Substitutions in an antibody Fv against a Streptomyces UTRA domain-containing protein

A leucine midway along a target helix sits where the heavy and light chains of the starting antibody meet. Beside this helix, the site extends across several strands bearing both nonpolar and charged side chains. The target is a UTRA domain-containing protein from Streptomyces, and the sequence may cover just one domain of it.

Target: MRALTQDIAIEDNAPYYLLEVTRQPGQKDEITEDVMSGAAVREAIVLELAVGTGEIEQNDPSEVVVRWTHRGQTTRSCTYSKVC

Starting Fv: VH: EVQLVESGAEVKKPGASVKVSCKASGYTHFYKLIHWVRQAPGQRLEWMGWINMDSGDTKYSQKFQDRVTITRDTSASTAYMELSSLRSEDTAIYYCARGPGPEYFDEDEENVIVIVYWGQGTLVTVSS VL: QSALTQPASVSGSPGQSITISCTGTSSDIGRYGKVSWFQQHPGKAPKLMLYDVSGRLSGVSSRFSGSKSGNTASLTISGLQAEDEADYYCSSSASGGKAVFGGGTKLTVL

Predicted starting complex, target first:
Amino acid sequence: MRALTQDIAIEDNAPYYLLEVTRQPGQKDEITEDVMSGAAVREAIVLELAVGTGEIEQNDPSEVVVRWTHRGQTTRSCTYSKVC
Amino acid sequence: EVQLVESGAEVKKPGASVKVSCKASGYTHFYKLIHWVRQAPGQRLEWMGWINMDSGDTKYSQKFQDRVTITRDTSASTAYMELSSLRSEDTAIYYCARGPGPEYFDEDEENVIVIVYWGQGTLVTVSS
Amino acid sequence: QSALTQPASVSGSPGQSITISCTGTSSDIGRYGKVSWFQQHPGKAPKLMLYDVSGRLSGVSSRFSGSKSGNTASLTISGLQAEDEADYYCSSSASGGKAVFGGGTKLTVL
């Protein structure tokens, strides 16, 4: 298991818009939206990556994307967009 | 921030059932598993089981599997734990807790779970 | 599924370091290698302190550190303070997609 060393480009004091898409076989995609503080986003991403369940697909101060896959298919994605 | 708010304390007689609820708020869809863990007065934590809030999949401790049922209502972001055939030994605080887990449970793959956030606990007292 | 083994109690004086052990088997700690530690003050819910053996949750003092060797994980608290007096539990993933806790350790600060 590799320790995460990537700097996450989240600004702790800024609000972020969450768009979460979850896919399950035989079901419609589930979409969840929320607003989170940057600090909360950072902690959530760090914990998910530490347990090895997801990967950062995009790492930009304006937008961070985390994606989960199972057997080559995306099962969940979270897009965190900075609110300005 | 994630908050888990459990239903209020219960007083039950032996042989009855109890159903405790756990409502998640905040950015709750990030962590898929809700766990139930109990603690009798002065005793250790006992893991009872989990439910995946997206899939509805469950896993139960062997000790409790014959008496416990964990369910969810995804529209209310709420999980439930029902314990049947109550005995005085079931007097305990029942915690719900939340954390990440596998997107799909697959017996052939590493399925790592971490318990992160805890509810306030629900005291269930079983007495005659 | 057997509980992870922890000492029932440990004690130390303010300013000292103490270590709490958590021993499992090849079907939990030995297999999954990831251990969490929880602090529980009387009348309160457990609080996650460490995850993945040594990762600290935000807001947890660097006085709390963790390690693992084989089937045994350790929590070390340096610079003991009165507020550290609490029960401490370890946990791990276990076979069949399950979880397991240790029996708990009461830390007394003398």

All structures and binding effects here come from computed models of the complex, and none is measured. The prefixes H: and L: mark the binder's heavy and light chains, each numbered sequentially, and residues without a prefix belong to the target. The baseline is the best design so far, on which each trial is built and against which it is compared.

Trial 1. For the variant with F to D at position H:30, in CDR-H1, the interface is predicted to bind far worse. The phenylalanine rests against A44 and Y80, whereas the aspartate variant yields no reliable model of the complex. A small, charged side chain is probably a poor replacement on this nonpolar patch.

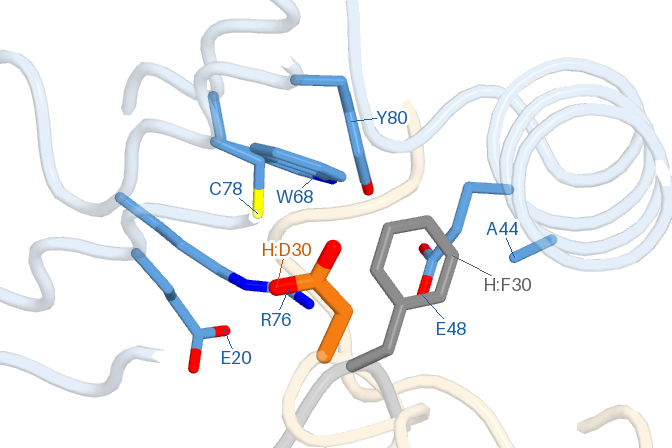
F to D at H:30, overlaid on the baseline pose near A44, E48 and Y80, with the old side chain gray, the new one orange and target residues blue. Throughout, dashed lines are the polar contacts of just the one model drawn; the text counts only contacts that most of the models share.

Trial 2. When S to D at position H:55 and Y to R at framework position L:51 are introduced, the modelled complex is much weaker. The serine only grazes Q24, while the tyrosine lies against L47 and A50 on the helix. The variant has no dependable placement. Putting a charge on that nonpolar surface is a plausible cause, though the two substitutions are not separated.

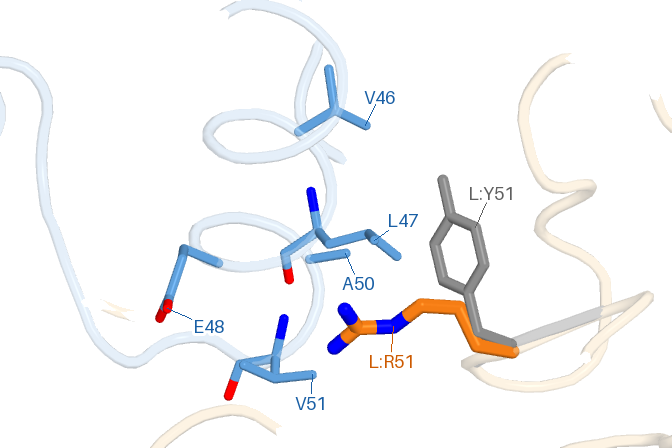
Y to R at L:51, overlaid on the baseline pose beside V46, L47 and A50.

Trial 3. The binder with Y to I at position H:27 and P to A at position H:100 is expected to bind about as avidly as the baseline. Isoleucine keeps M36 but lets go of A40, and alanine, in CDR-H3, keeps V51 but loses E48. Elsewhere, H:H29 gains contact with E20, and H:E103 stops packing against R76. The smaller nonpolar pair seems tolerated, but is not kept.

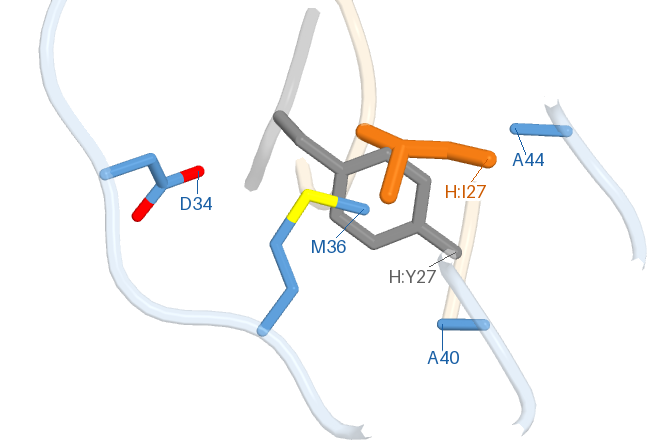
Y to I at H:27, with D34, M36 and A40.

Trial 4. Against the target, L to M at position L:57, in CDR-L2, makes for an essentially unchanged binder in the prediction. Leucine touches E43 and L47, and the similarly nonpolar methionine retains only L47. The salt bridges from H:E103 to R76 and from H:D106 to R71 also disappear, which suggests that they contribute little. The baseline stands.

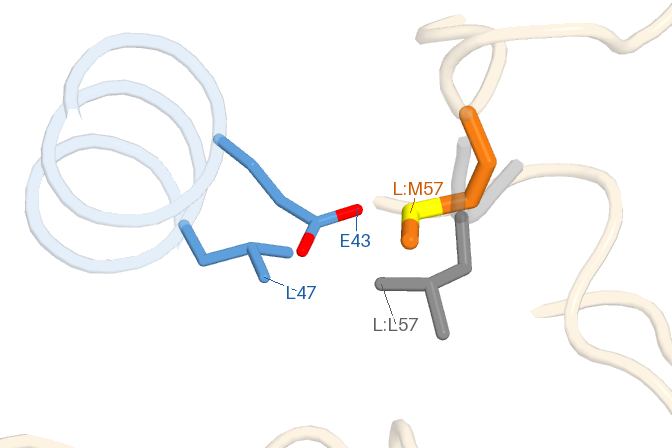
L to M at L:57, beside E43 and L47.

Trial 5. With H to R at position H:29 and D to S at position H:106, predicted affinity decreases. In the baseline, the histidine lies against T32, and the aspartate contacts H70 and pairs with R71. The variant cannot be placed with confidence. The longer arginine may fit poorly against the strand, or the lost acid may matter, and the trial cannot distinguish these.

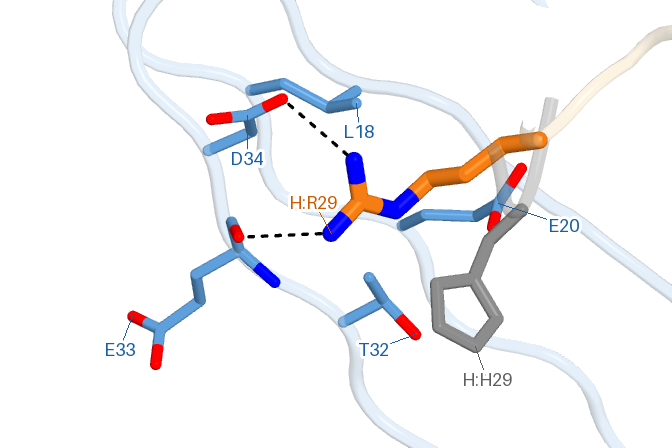
H to R at H:29, near E20, T32 and D34.

Trial 6. Under the variant with N to Y at position H:52, in CDR-H2, interaction with the target is predicted to be favoured. Neither residue makes a persistent target contact, and the salt bridge from H:E103 to R76 is lost, so the contacts do not explain the gain. H:Y52 enters the baseline.

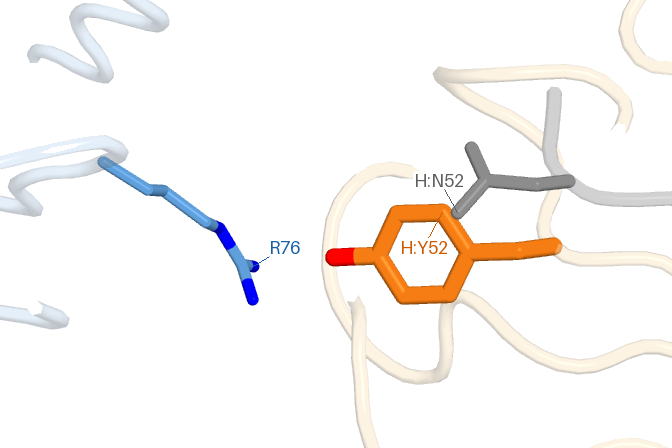
N to Y at H:52, shown with R76.

Trial 7. For the variant with F to L at position H:30, the modelled interface binds better. In the current baseline, phenylalanine touches M36 and A44. Leucine keeps M36, exchanges A44 for L18, and forms a hydrogen bond to R76 through its backbone. It preserves the nonpolar character that aspartate lacks, and its smaller size may let the loop settle against the strands. H:L30 is carried forward.

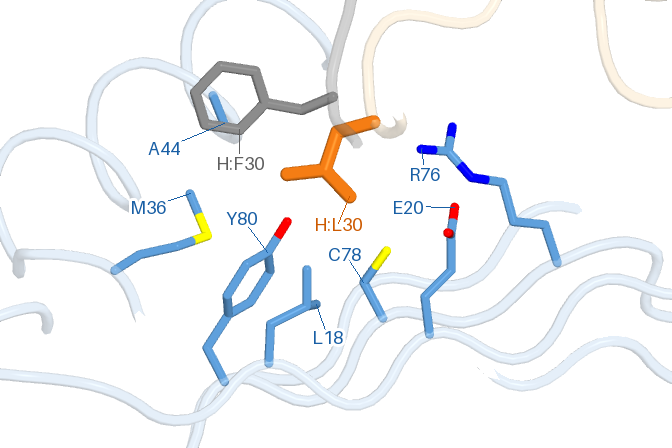
F to L at H:30, among L18, M36, A44 and R76.

Trial 8. When Y to F at position H:31 is introduced, the computed complex is weaker. Tyrosine sits against A44 and L47, but phenylalanine holds only L47, and the hydrogen bond from H:Y117 to E43 is lost. Since only a hydroxyl is removed, that group probably helps seat the ring along the helix. The tyrosine stays.

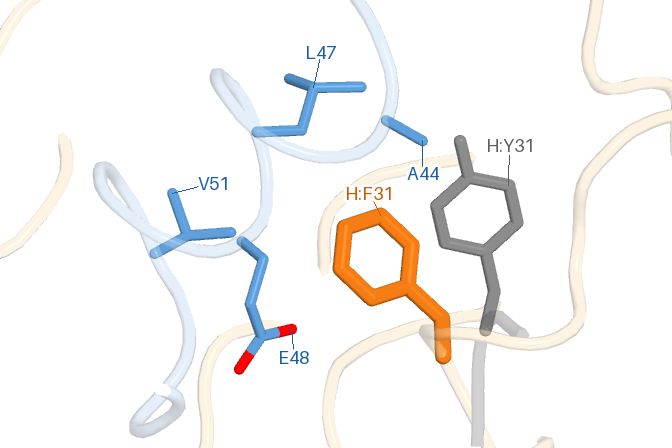
Y to F at H:31, next to A44 and L47.

Trial 9. The binder with Y to N at position L:51 is predicted to bind far less avidly than the baseline. The tyrosine spans V46, L47 and A50, while asparagine reaches only L47. L:L57 also loses E43, and a new hydrogen bond from H:Y104 to Q24 does not compensate. This single substitution suggests that the helix needs broad cover here, which a short polar side chain cannot give.

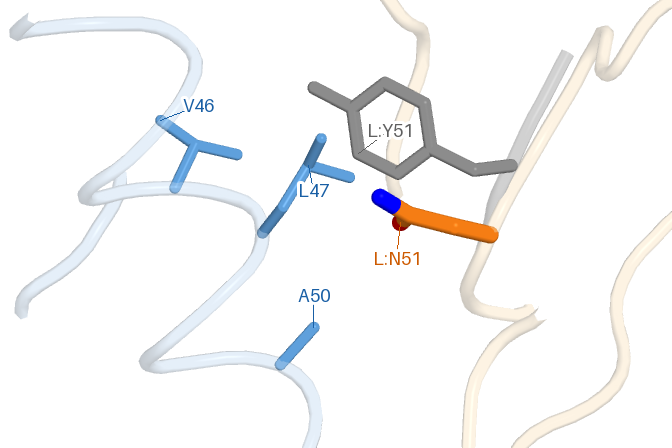
Y to N at L:51, facing V46, L47 and A50.

Trial 10. Combining V to N at position H:116 with Y to N at position L:51 makes for a far worse binder in the prediction. Both original residues contact L47, and with amides in their place no reliable complex emerges. The light-chain substitution is already very costly alone, so any further penalty from H:116 remains unknown.

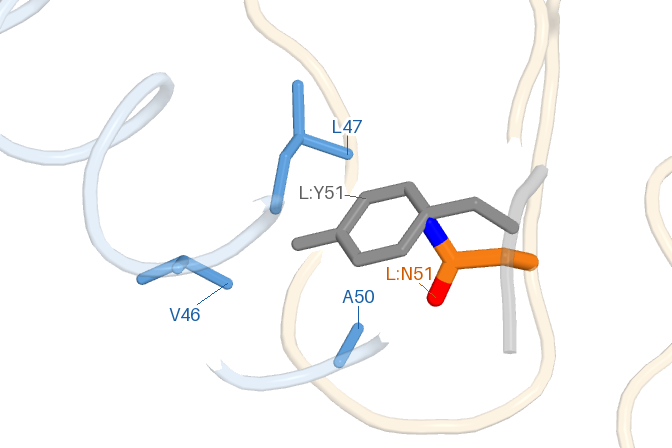
Y to N at L:51, overlaid on the baseline pose by V46, L47 and A50.

Trial 11. With G to A at position H:26, predicted affinity stays about the same. Glycine just brushes D34, alanine makes no lasting contact, and H:P100 picks up E48. The added methyl group seems to have little to do at this edge of the interface, and is not retained.

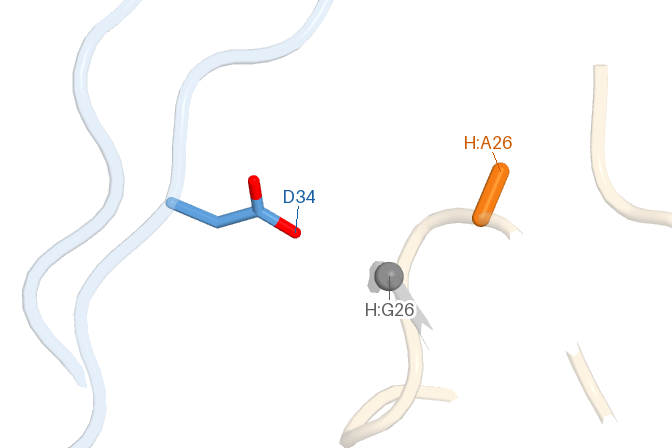
G to A at H:26, near D34.

Trial 12. Under the variant with Y to S at position H:27 and Y to R at position H:104, the modelled interaction is disfavoured. Serine keeps M36 but loses both A40 and the backbone hydrogen bond to D34. Arginine gives up the ring's contact with H70 and merely skims P25. H:P100 gains E48, while L:K34 comes near the like charge of R2. The loss of either ring could account for the decline.

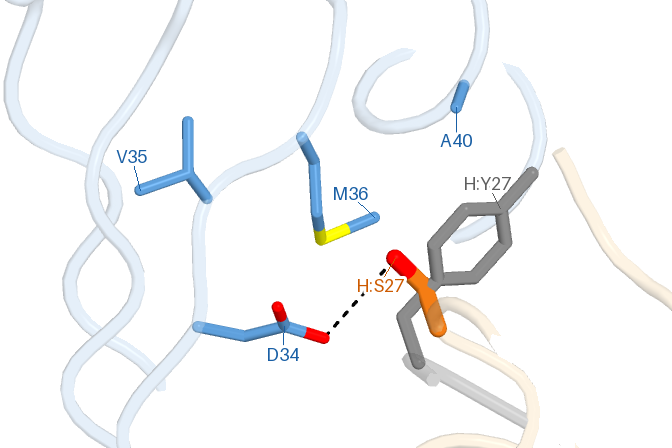
Y to S at H:27, with D34, M36 and A40.

Trial 13. For the variant with Y to H at position H:27 and L to F at position L:57, the interface is predicted to bind better. Histidine preserves the packing against M36 and A40, and trades the backbone hydrogen bond to D34 for a hydrogen bond to E43. Phenylalanine stays on E43 but leaves L47. New hydrogen bonds also link H:H29 to D34 and H:Y31 to E43, and H:N111 meets T53. Better pairing of the target's acids may explain the gain, though neither substitution can be credited alone. Both enter the baseline.

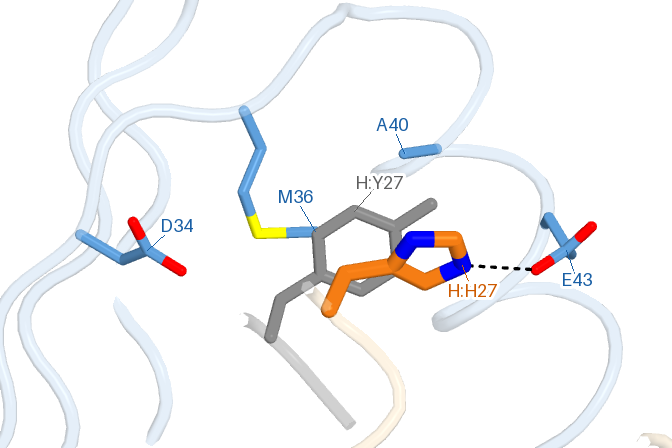
Y to H at H:27, among D34, M36, A40 and E43.

Trial 14. When L to D at position H:30 and D to G at position H:54 are introduced, the predicted complex is weaker. The aspartate at H:30 forms a salt bridge with R76, but abandons L18 and M36 and lies against the like-charged E48. Glycine loses faint contacts with T22 and Q24. H:H29 takes over M36 and the backbone bond to R76, while H:Y31 loses its bond to E43. As trial 1 also suggests, an acid probably suits H:30 poorly, although the glycine may contribute.

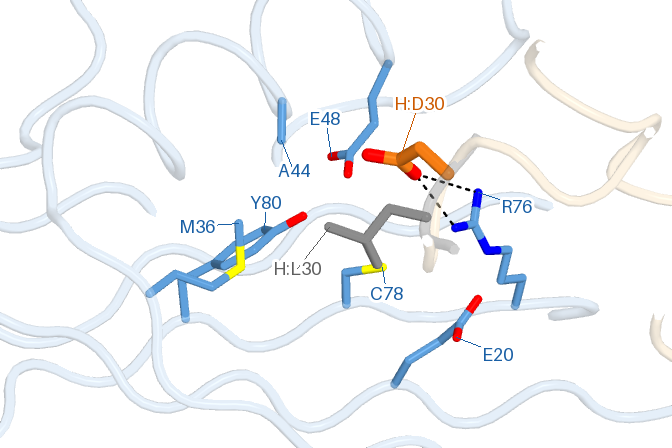
L to D at H:30, with M36, E48 and R76.

Trial 15. The binder with S to N at position H:55 and N to Y at position H:111 is expected to bind roughly as avidly as the baseline. The new residues repeat the old contacts, a light touch on Q24 and packing against T53, respectively. H:H29 still meets D34 but without its hydrogen bond, and H:V114 loses V51. Extra bulk beside these target loops appears to add little, and neither substitution is kept.

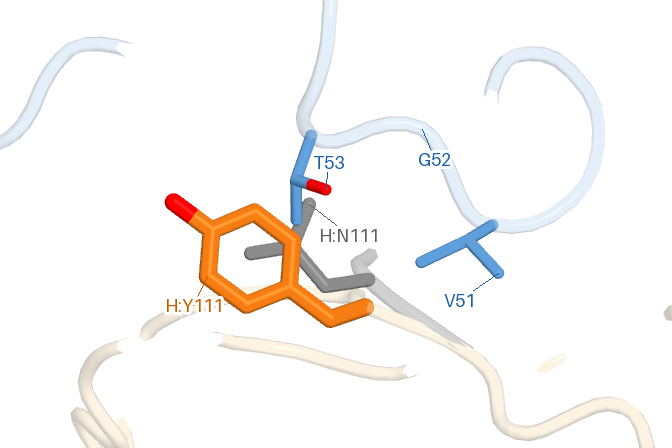
N to Y at H:111, beside V51, G52 and T53.

Trial 16. Against the target, Y to M at position L:51 with V to D at position L:53 makes for a far worse binder in the model. Methionine touches L47 and L4 but leaves V46 and A50, and neither residue at L:53 has a stable contact. H:L30 also loses L18 and its bond to R76, and H:Y31 its bond to E43. Nonpolar character may be insufficient at L:51 without the broad ring, though the added aspartate could share the blame.

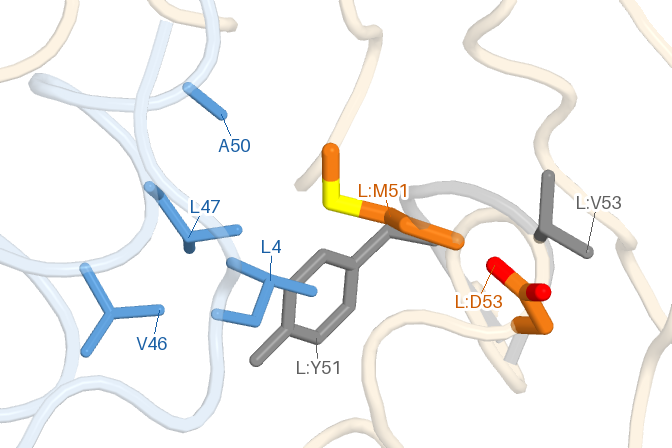
Y to M at L:51 and V to D at L:53, with L4, V46, L47 and A50.

The best design comes from trial 13 and carries H:H27, H:L30, H:Y52 and L:F57. Its interface is modelled with confidence, and it is predicted to bind far better than the starting Fv.

Final Fv: VH: EVQLVESGAEVKKPGASVKVSCKASGHTHLYKLIHWVRQAPGQRLEWMGWIYMDSGDTKYSQKFQDRVTITRDTSASTAYMELSSLRSEDTAIYYCARGPGPEYFDEDEENVIVIVYWGQGTLVTVSS VL: QSALTQPASVSGSPGQSITISCTGTSSDIGRYGKVSWFQQHPGKAPKLMLYDVSGRFSGVSSRFSGSKSGNTASLTISGLQAEDEADYYCSSSASGGKAVFGGGTKLTVL

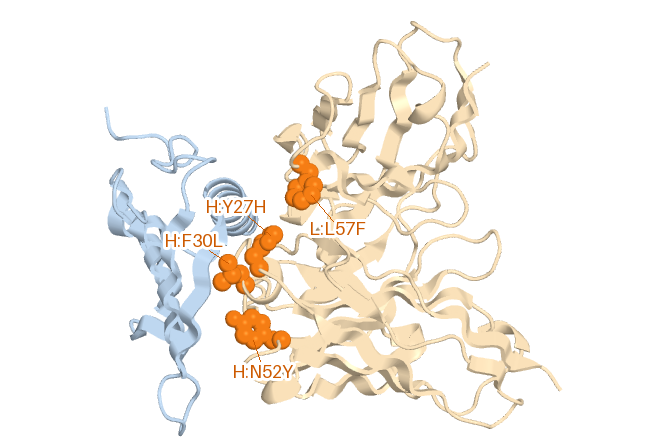
The whole final complex, with the target pale blue, the binder pale orange and side chains that differ from the start as orange spheres.

The predictions favour broad nonpolar cover of the target helix. Tyrosine at L:51 spans V46, L47 and A50, and every variant lacking it fares far worse. H:31 also prefers tyrosine, hydroxyl included, against A44 and L47. H:P100, H:V112, H:V114 and H:V116 complete the cover of L47 and V51, although none is tested alone. Against L18 and M36 on the strands, the preferred side chain at H:30 is the medium-sized, nonpolar leucine.

Around this core, the models favour hydrogen-bonding partners for the target's acids: H:H27, H:Y31 and H:Y117 for E43, and H:H29 for D34, with H:K32 forming a salt bridge to E20. Histidine at H:27 is supported only together with phenylalanine at L:57, and tyrosine at H:52 helps for reasons the contacts leave open. The predictions argue against replacing the ring at L:51, removing the hydroxyl at H:31, or placing an acid at H:30, even one that can pair with R76.